Substitutions in a nanobody against a bacterial carrier domain-containing protein

The nanobody covered a helix of a bacterial carrier domain-containing protein and the loop that follows it. Along the helix, nonpolar side chains lay among polar and charged ones, with acidic groups toward its start and basic groups toward its end. The loop was largely hydrophobic.

Target sequence: MDAPELDSYIRRKFAEHAEVPEDELFQSGVTLADVVGRSPRMTNSIDLMESFARTANSLRKDHGIRVRLPALPLDTPLTEVVALFLAECERQQPGAVA

Starting nanobody: QVQLVESGGGLAKPGGSLRLSCVATGTTGVIVLMGWYRQAPGKDRELVAEIPWVGETNYADSVKGRFTISRDDAKNAVYLQMSDLKSEDTAVYYCNIVTLDIDVDGVPRENYWGQGTRVTVSS

This is the structural model for those sequences.
Amino acid sequence: MDAPELDSYIRRKFAEHAEVPEDELFQSGVTLADVVGRSPRMTNSIDLMESFARTANSLRKDHGIRVRLPALPLDTPLTEVVALFLAECERQQPGAVA
Amino acid sequence: QVQLVESGGGLAKPGGSLRLSCVATGTTGVIVLMGWYRQAPGKDRELVAEIPWVGETNYADSVKGRFTISRDDAKNAVYLQMSDLKSEDTAVYYCNIVTLDIDVDGVPRENYWGQGTRVTVSS
């Protein structure tokens, strides 16, 4: 799976687990705090972490990729978190870099 | 299984300091929240401080500016530095952690509590 396909997969799965449309999540300037406010399911950062954990679980199940999410402040842009997931995917899949 | 080992409680004078420690062992998931609660005699258990994996620390108003929560992710440990202690800080302090198990379908959320460590502030 190449990098654009992994990027699309990560974005789609996170939006699915967060129950927020993908096009609302990945607008310029959207932060983790904004995601919590926009999701009908989320009331706190633990609910946000659950969506990331489900995305990580999906990556492991579907592609054999194990992602660790570092500790992050709520003002972190959501696109930065996707980039961290993608970078970890690239580290574990040398062929994925090509 | 999961065990939370608390330490650092004891007797202090008003204006004194104590440092509480809690080390989690046997965890099978990702720790997403660590915190300290307290329960004074005859009162309900209340949040003192919490530190989420993602997001900002949170403190009860009664302890802001006096207590500092911190964590050591390599040790799965959480700490509470208590300064300028007051008699109303007298309570049993409980460590709490929340985990998510990313290797299990459904990603179950689990809540764990320590046995408590007593803090007494008296002149």

Residues are numbered sequentially along each chain, not by an antibody convention. At the start, the binder's CDR1 and CDR2 loops gathered around target M49, with CDR2 reaching the loop between L69 and L74, while CDR3 followed the helix from I46 to K61. Every structure here was computed, and every statement about binding was inferred from those structures rather than measured. Each mutant was made from, and compared with, the current lead, meaning the best design up to that point.

1. Changing W to L at position 53, in CDR2, gave a mutant that was predicted to bind better. Tryptophan had touched target M49, P70 and A71 and hydrogen-bonded to the backbone of L69. Leucine kept the nonpolar contacts, traded that bond for packing against L69, and formed a main-chain hydrogen bond with target L72. The smaller side chain may have let the backbones approach each other. This mutant became the current lead.

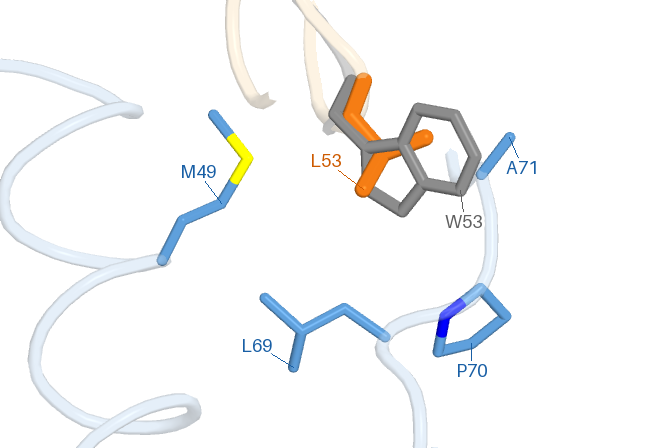
W to L at position 53, with the old side chain in gray, the new one in orange, and target M49, L69, P70 and A71 in blue. The close-ups each come from a single predicted structure, whose polar contacts are dashed; some don't hold up in repeat predictions, and the text doesn't count them.

2. The substitution of L to M at position 100, in CDR3, left predicted binding about the same. Methionine covered target M49, E50 and A53 as leucine had, and also reached I46, but binder V32 and R109 lost their contacts with I46. The longer hydrophobic side chain seemed mainly to redistribute the packing, and it was not kept.

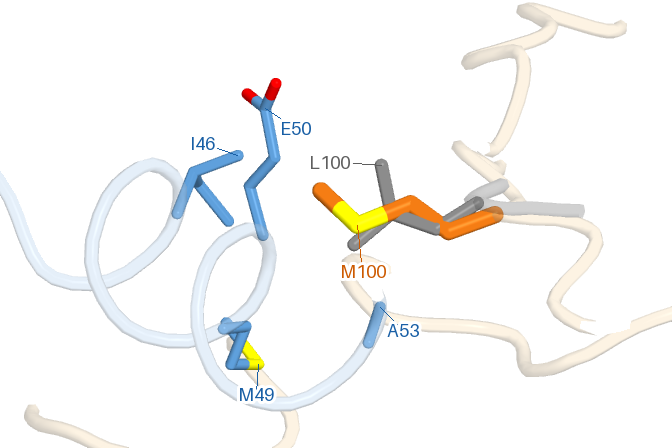
L to M at position 100, beside target I46, M49, E50 and A53.

3. With G to M at position 55, in CDR2, the nanobody was predicted to bind worse. Methionine reached target S45 and L74, but the main-chain hydrogen bonds from binder G55 and L53 to target L72 disappeared. In this arrangement of the loop, making room for a side chain probably disturbed the backbone pairing. Glycine stayed.

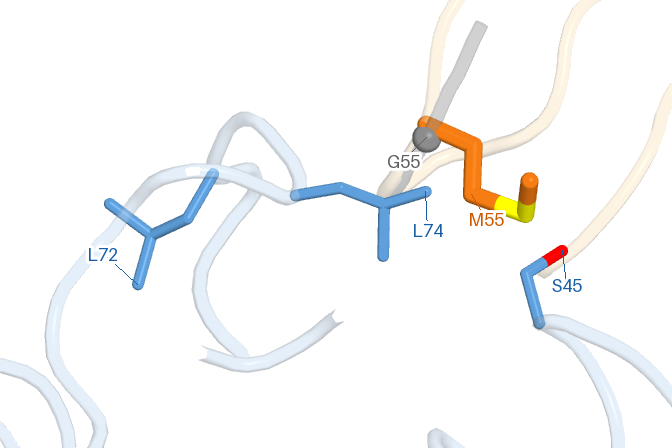
G to M at position 55, with target S45, L72 and L74.

4. A mutant combining L to G at position 53 with I to V at position 102, in CDR3, was predicted to bind worse. Glycine only grazed the target loop, and the main-chain bonds to target L72 were lost. Valine kept the contact with target A53 and the backbone hydrogen bond to N57, but no longer lay against A56 or N57. Both substitutions removed nonpolar surface, so either could have been responsible, and neither was kept.

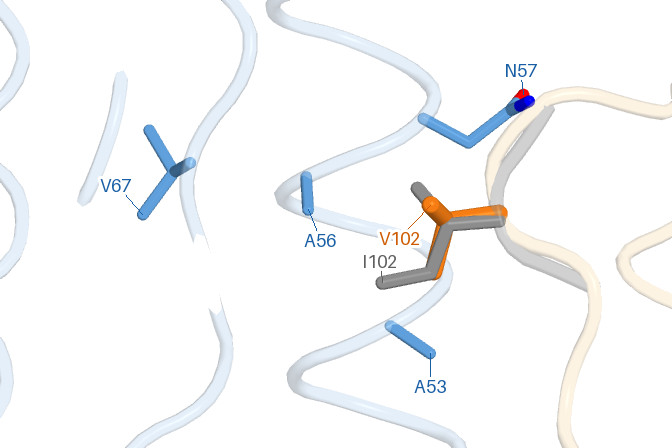
I to V at position 102, near target A53, A56, N57 and V67.

5. Predicted binding was essentially unchanged by V to Q at position 104, in CDR3. Valine had only brushed target N57 and R60. Glutamine formed a hydrogen bond to N57, but through its backbone, which suggested that the side chain had little to do. The current lead stood.

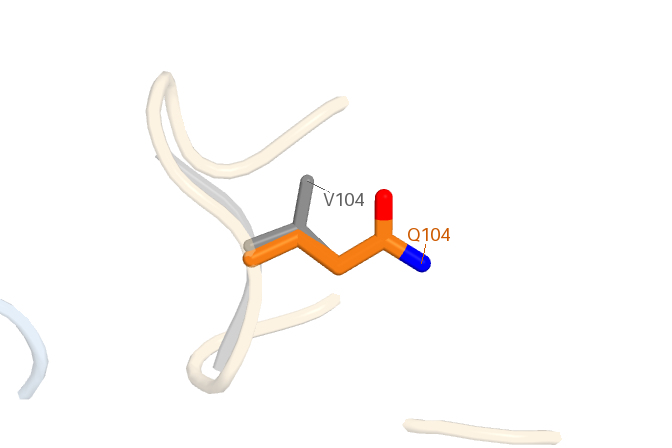
V to Q at position 104, with no target residue close enough to be drawn.

6. After V to T at position 54, in CDR2, the nanobody was predicted to bind better. Valine had bonded to target S45 through its backbone and touched M49 and L72. Threonine, similar in shape but carrying a hydroxyl, hydrogen-bonded to S45 and rested against S45, M49 and L74. Binder E56 also gained a hydrogen bond to S45 and contact with L74, and binder V30 met target L69. The polar network around S45 plausibly outweighed the losses at binder L53, which let go of target M49, L69 and L72. This mutant became the current lead.

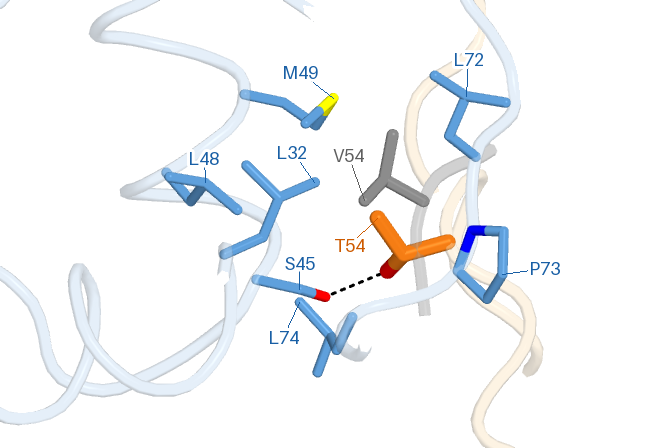
V to T at position 54, among target L32, S45, L48, M49, L72, P73 and L74.

7. The mutant with P to F at position 52, in CDR2, was predicted to bind worse. Proline had scarcely reached target S45 and I46, whereas phenylalanine lay against N44 and I46. Farther along the helix, however, binder L100 lost target A53 and binder D103 lost its packing against R60. The large ring, or the loss of proline's rigidity, may have shifted how the nanobody sat. Proline was retained.

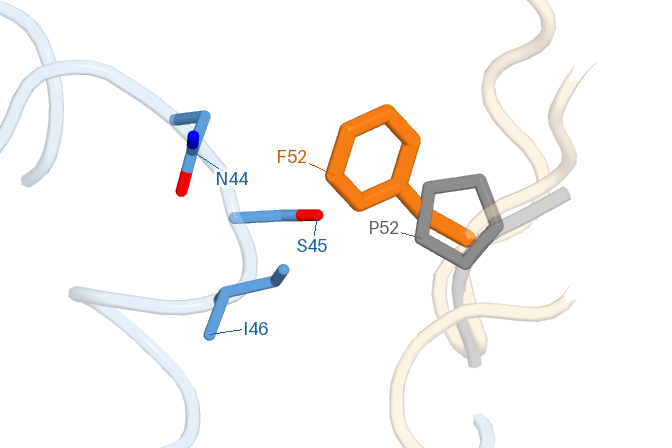
P to F at position 52, beside target N44, S45 and I46.

8. Substituting G to R at position 55 made no clear difference to predicted binding. In this lead, glycine no longer made a steady contact with the target, and arginine made none either, although binder T54 and D103 lost some packing. Unlike in mutant 3, there was no backbone pairing with target L72 to disrupt, which may explain the tolerance. The substitution was not carried forward.

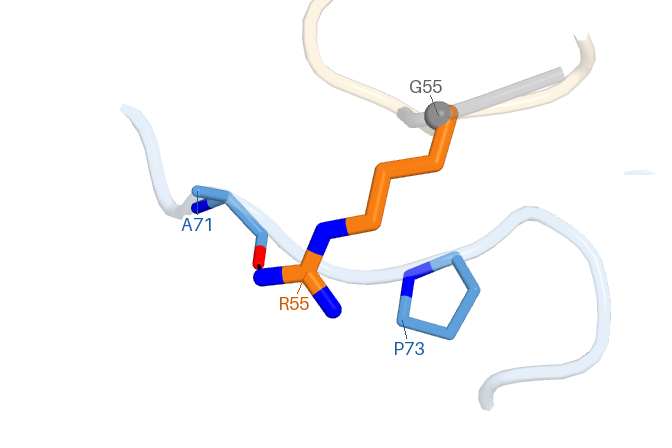
G to R at position 55, near target A71 and P73.

9. Together, L to N at position 53 and T to I at position 54 gave a mutant predicted to bind far worse. Asparagine kept leucine's contact with target A71 and added M49, while isoleucine extended to target L32 and L48. Without the hydroxyl, though, position 54 bonded to target S45 only through its backbone, and binder E56 lost both S45 and L74. Extra packing apparently could not replace the polar network, but the substitutions were not tested separately. Both were discarded.

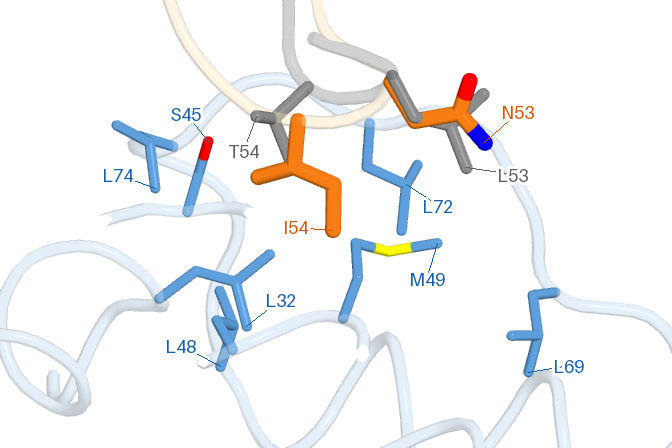
T to I at position 54 and L to N at position 53, with target L32, S45, L48, M49, L69, L72 and L74.

10. With V to S at position 104, the nanobody was predicted to bind about as well as the current lead. Valine by now had a backbone hydrogen bond to target N57, and serine preserved it. Binder D103 lost packing against target R60, and binder D105 lost its salt bridge to R60 and its packing against K61, at little apparent cost. Valine remained.

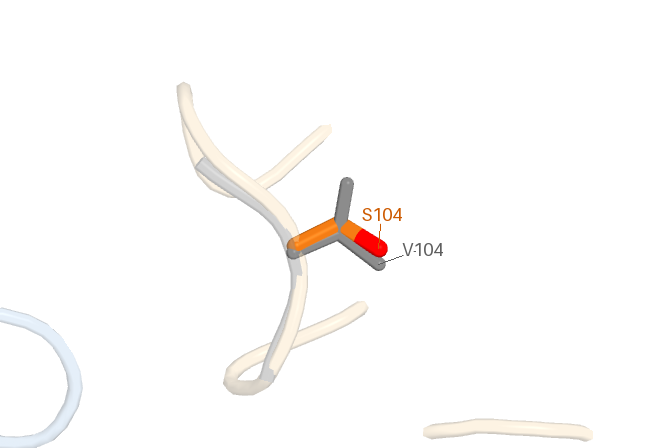
V to S at position 104, with no target residue near enough to show.

11. The pairing of V to I at position 30, in CDR1, and D to S at position 103, in CDR3, was predicted to bind worse. Isoleucine touched target L69 just as valine had. Serine kept the backbone hydrogen bond to target R60 but, being uncharged, gave up aspartate's salt bridges to R60 and R66. The lost charge was the likelier cause, although no mutant isolated it. Neither substitution was kept.

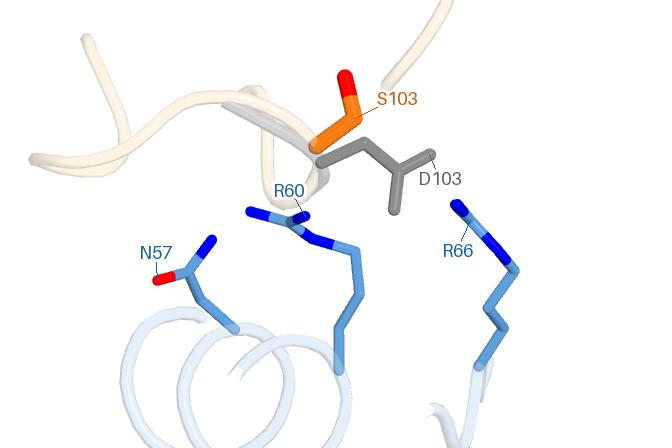
D to S at position 103, facing target N57, R60 and R66.

12. Changing L to N at position 100 produced a mutant predicted to bind far worse. Leucine had rested on target M49, E50 and A53 at the center of the site. The mutant could not be placed reliably on the target, so its contacts were unknown. Since methionine had been tolerated, this position probably needed a hydrophobic side chain, as an amide is costly to bury without hydrogen-bonding partners. Leucine stayed.

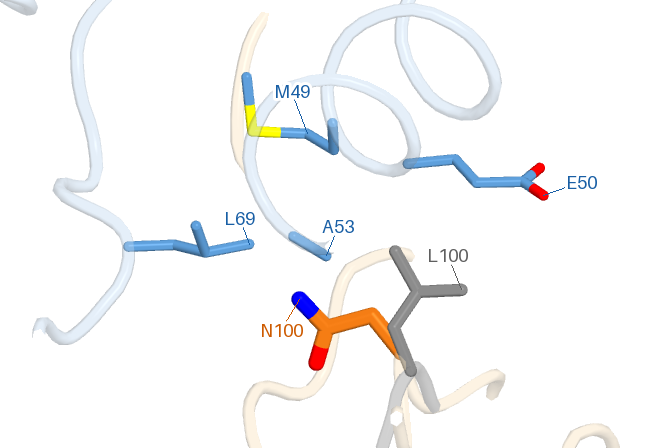
L to N at position 100, laid onto the earlier design's pose, with target M49, E50, A53 and L69.

13. A mutant carrying E to A at position 56, in CDR2, and V to S at position 104 was predicted to bind far worse. Alanine lost glutamate's hydrogen bond to target S45 and hardly reached L74. The changes in CDR3 matched those of mutant 10, where the serine alone had made little difference. That comparison pointed to the loss of binder E56 as the cause, and the current lead was unchanged.

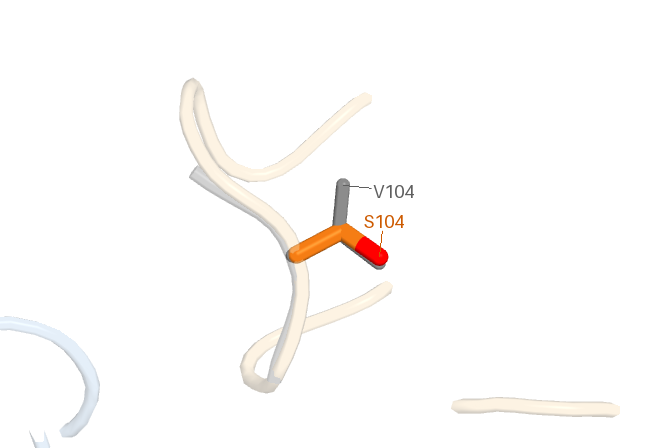
V to S at position 104, with no target residue within drawing range.

14. When L to F at position 33, in CDR1, accompanied R to W at position 109, in CDR3, the nanobody was predicted to bind far worse. Leucine had touched target I46, and arginine had formed salt bridges with target D47 and E50. No dependable model of the new complex emerged. Lost charge pairing, crowding by the aromatic rings, or both could have been responsible, and the pair was dropped.

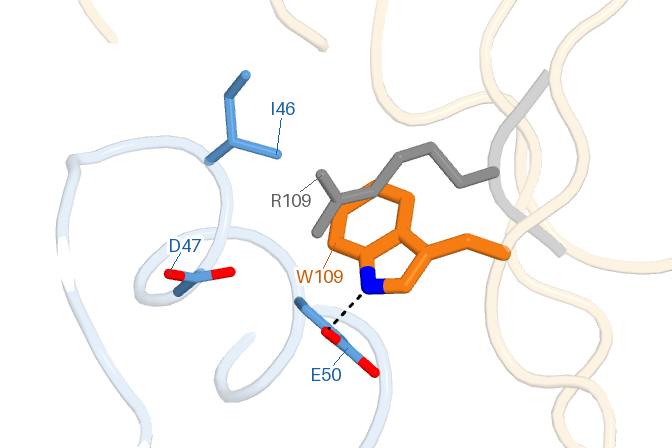
R to W at position 109, with target I46, D47 and E50.

15. Combining V to T at position 30 with D to E at position 105, in CDR3, gave a mutant predicted to bind better. Threonine kept valine's contact with target L69. Glutamate kept the salt bridge to target K61 but lost aspartate's packing there and its bridge to R60, and binder T54 lost target M49. These contacts did not explain the gain, and neither substitution could be credited alone. Both entered the current lead.

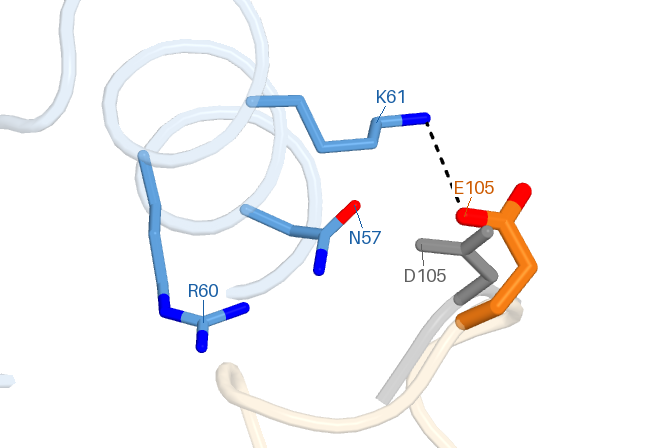
D to E at position 105, near target N57, R60 and K61.

16. The substitution of L to M at position 53 left predicted binding much as it was. Leucine had touched target A71, and methionine additionally reached M49 and L69, but binder V32 lost its own contact with M49. The gain and the loss may have offset each other, and leucine was retained.

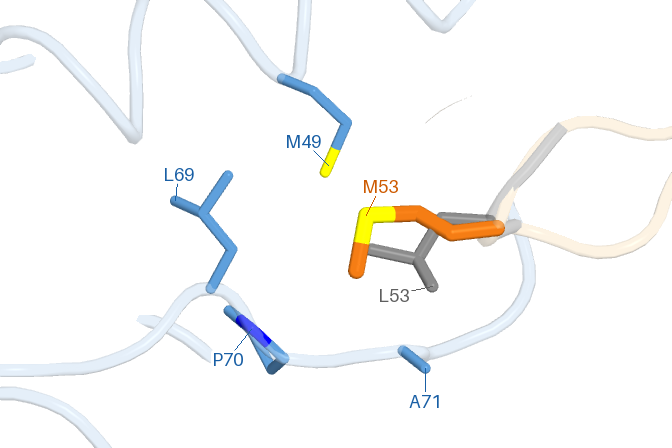
L to M at position 53, beside target M49, L69, P70 and A71.

The best design overall was mutant 15, which carried V to T at position 30, W to L at position 53, V to T at position 54 and D to E at position 105. Its interface was modelled with confidence, and it was predicted to bind far better than the starting nanobody.

Final nanobody: QVQLVESGGGLAKPGGSLRLSCVATGTTGTIVLMGWYRQAPGKDRELVAEIPLTGETNYADSVKGRFTISRDDAKNAVYLQMSDLKSEDTAVYYCNIVTLDIDVEGVPRENYWGQGTRVTVSS

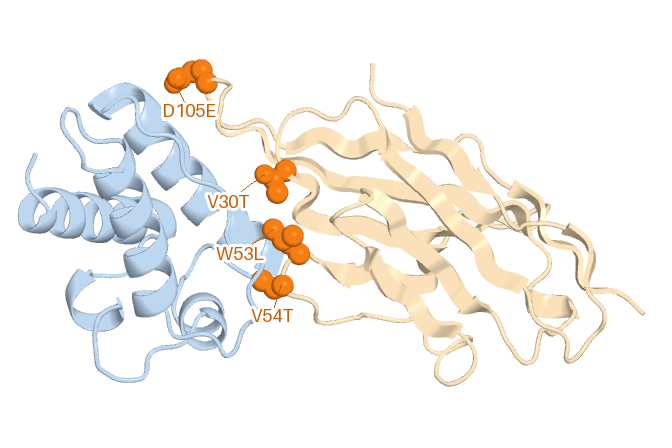
The whole final complex, with the target in pale blue, the binder in pale orange, and the side chains that differ from the start as orange spheres.

The predictions favored a binder with a hydrophobic center flanked by specific polar contacts. At the center, binder position 100 called for a nonpolar side chain, leucine or methionine, over target M49 and A53, while binder V32, L33, I102 and V107 covered the helix on either side. Near the start of the helix, binder T54 and E56 hydrogen-bonded to target S45 and lay against L74. Charges were complementary, with binder R109 opposite target D47 and E50, binder D103 opposite R60 and R66, and binder E105, favored together with T30, opposite K61.

At binder position 53, leucine was favored over tryptophan, and methionine served about as well as leucine. Position 104 tolerated polar replacements, and position 55 accepted a large side chain in a lead where it no longer touched the target. The predictions argued against asparagine at position 100, phenylalanine at position 52, and loss of the hydrogen bonds to target S45. Less certainly, because the evidence came from paired substitutions, they also argued against removing the charges at binder positions 103 and 109.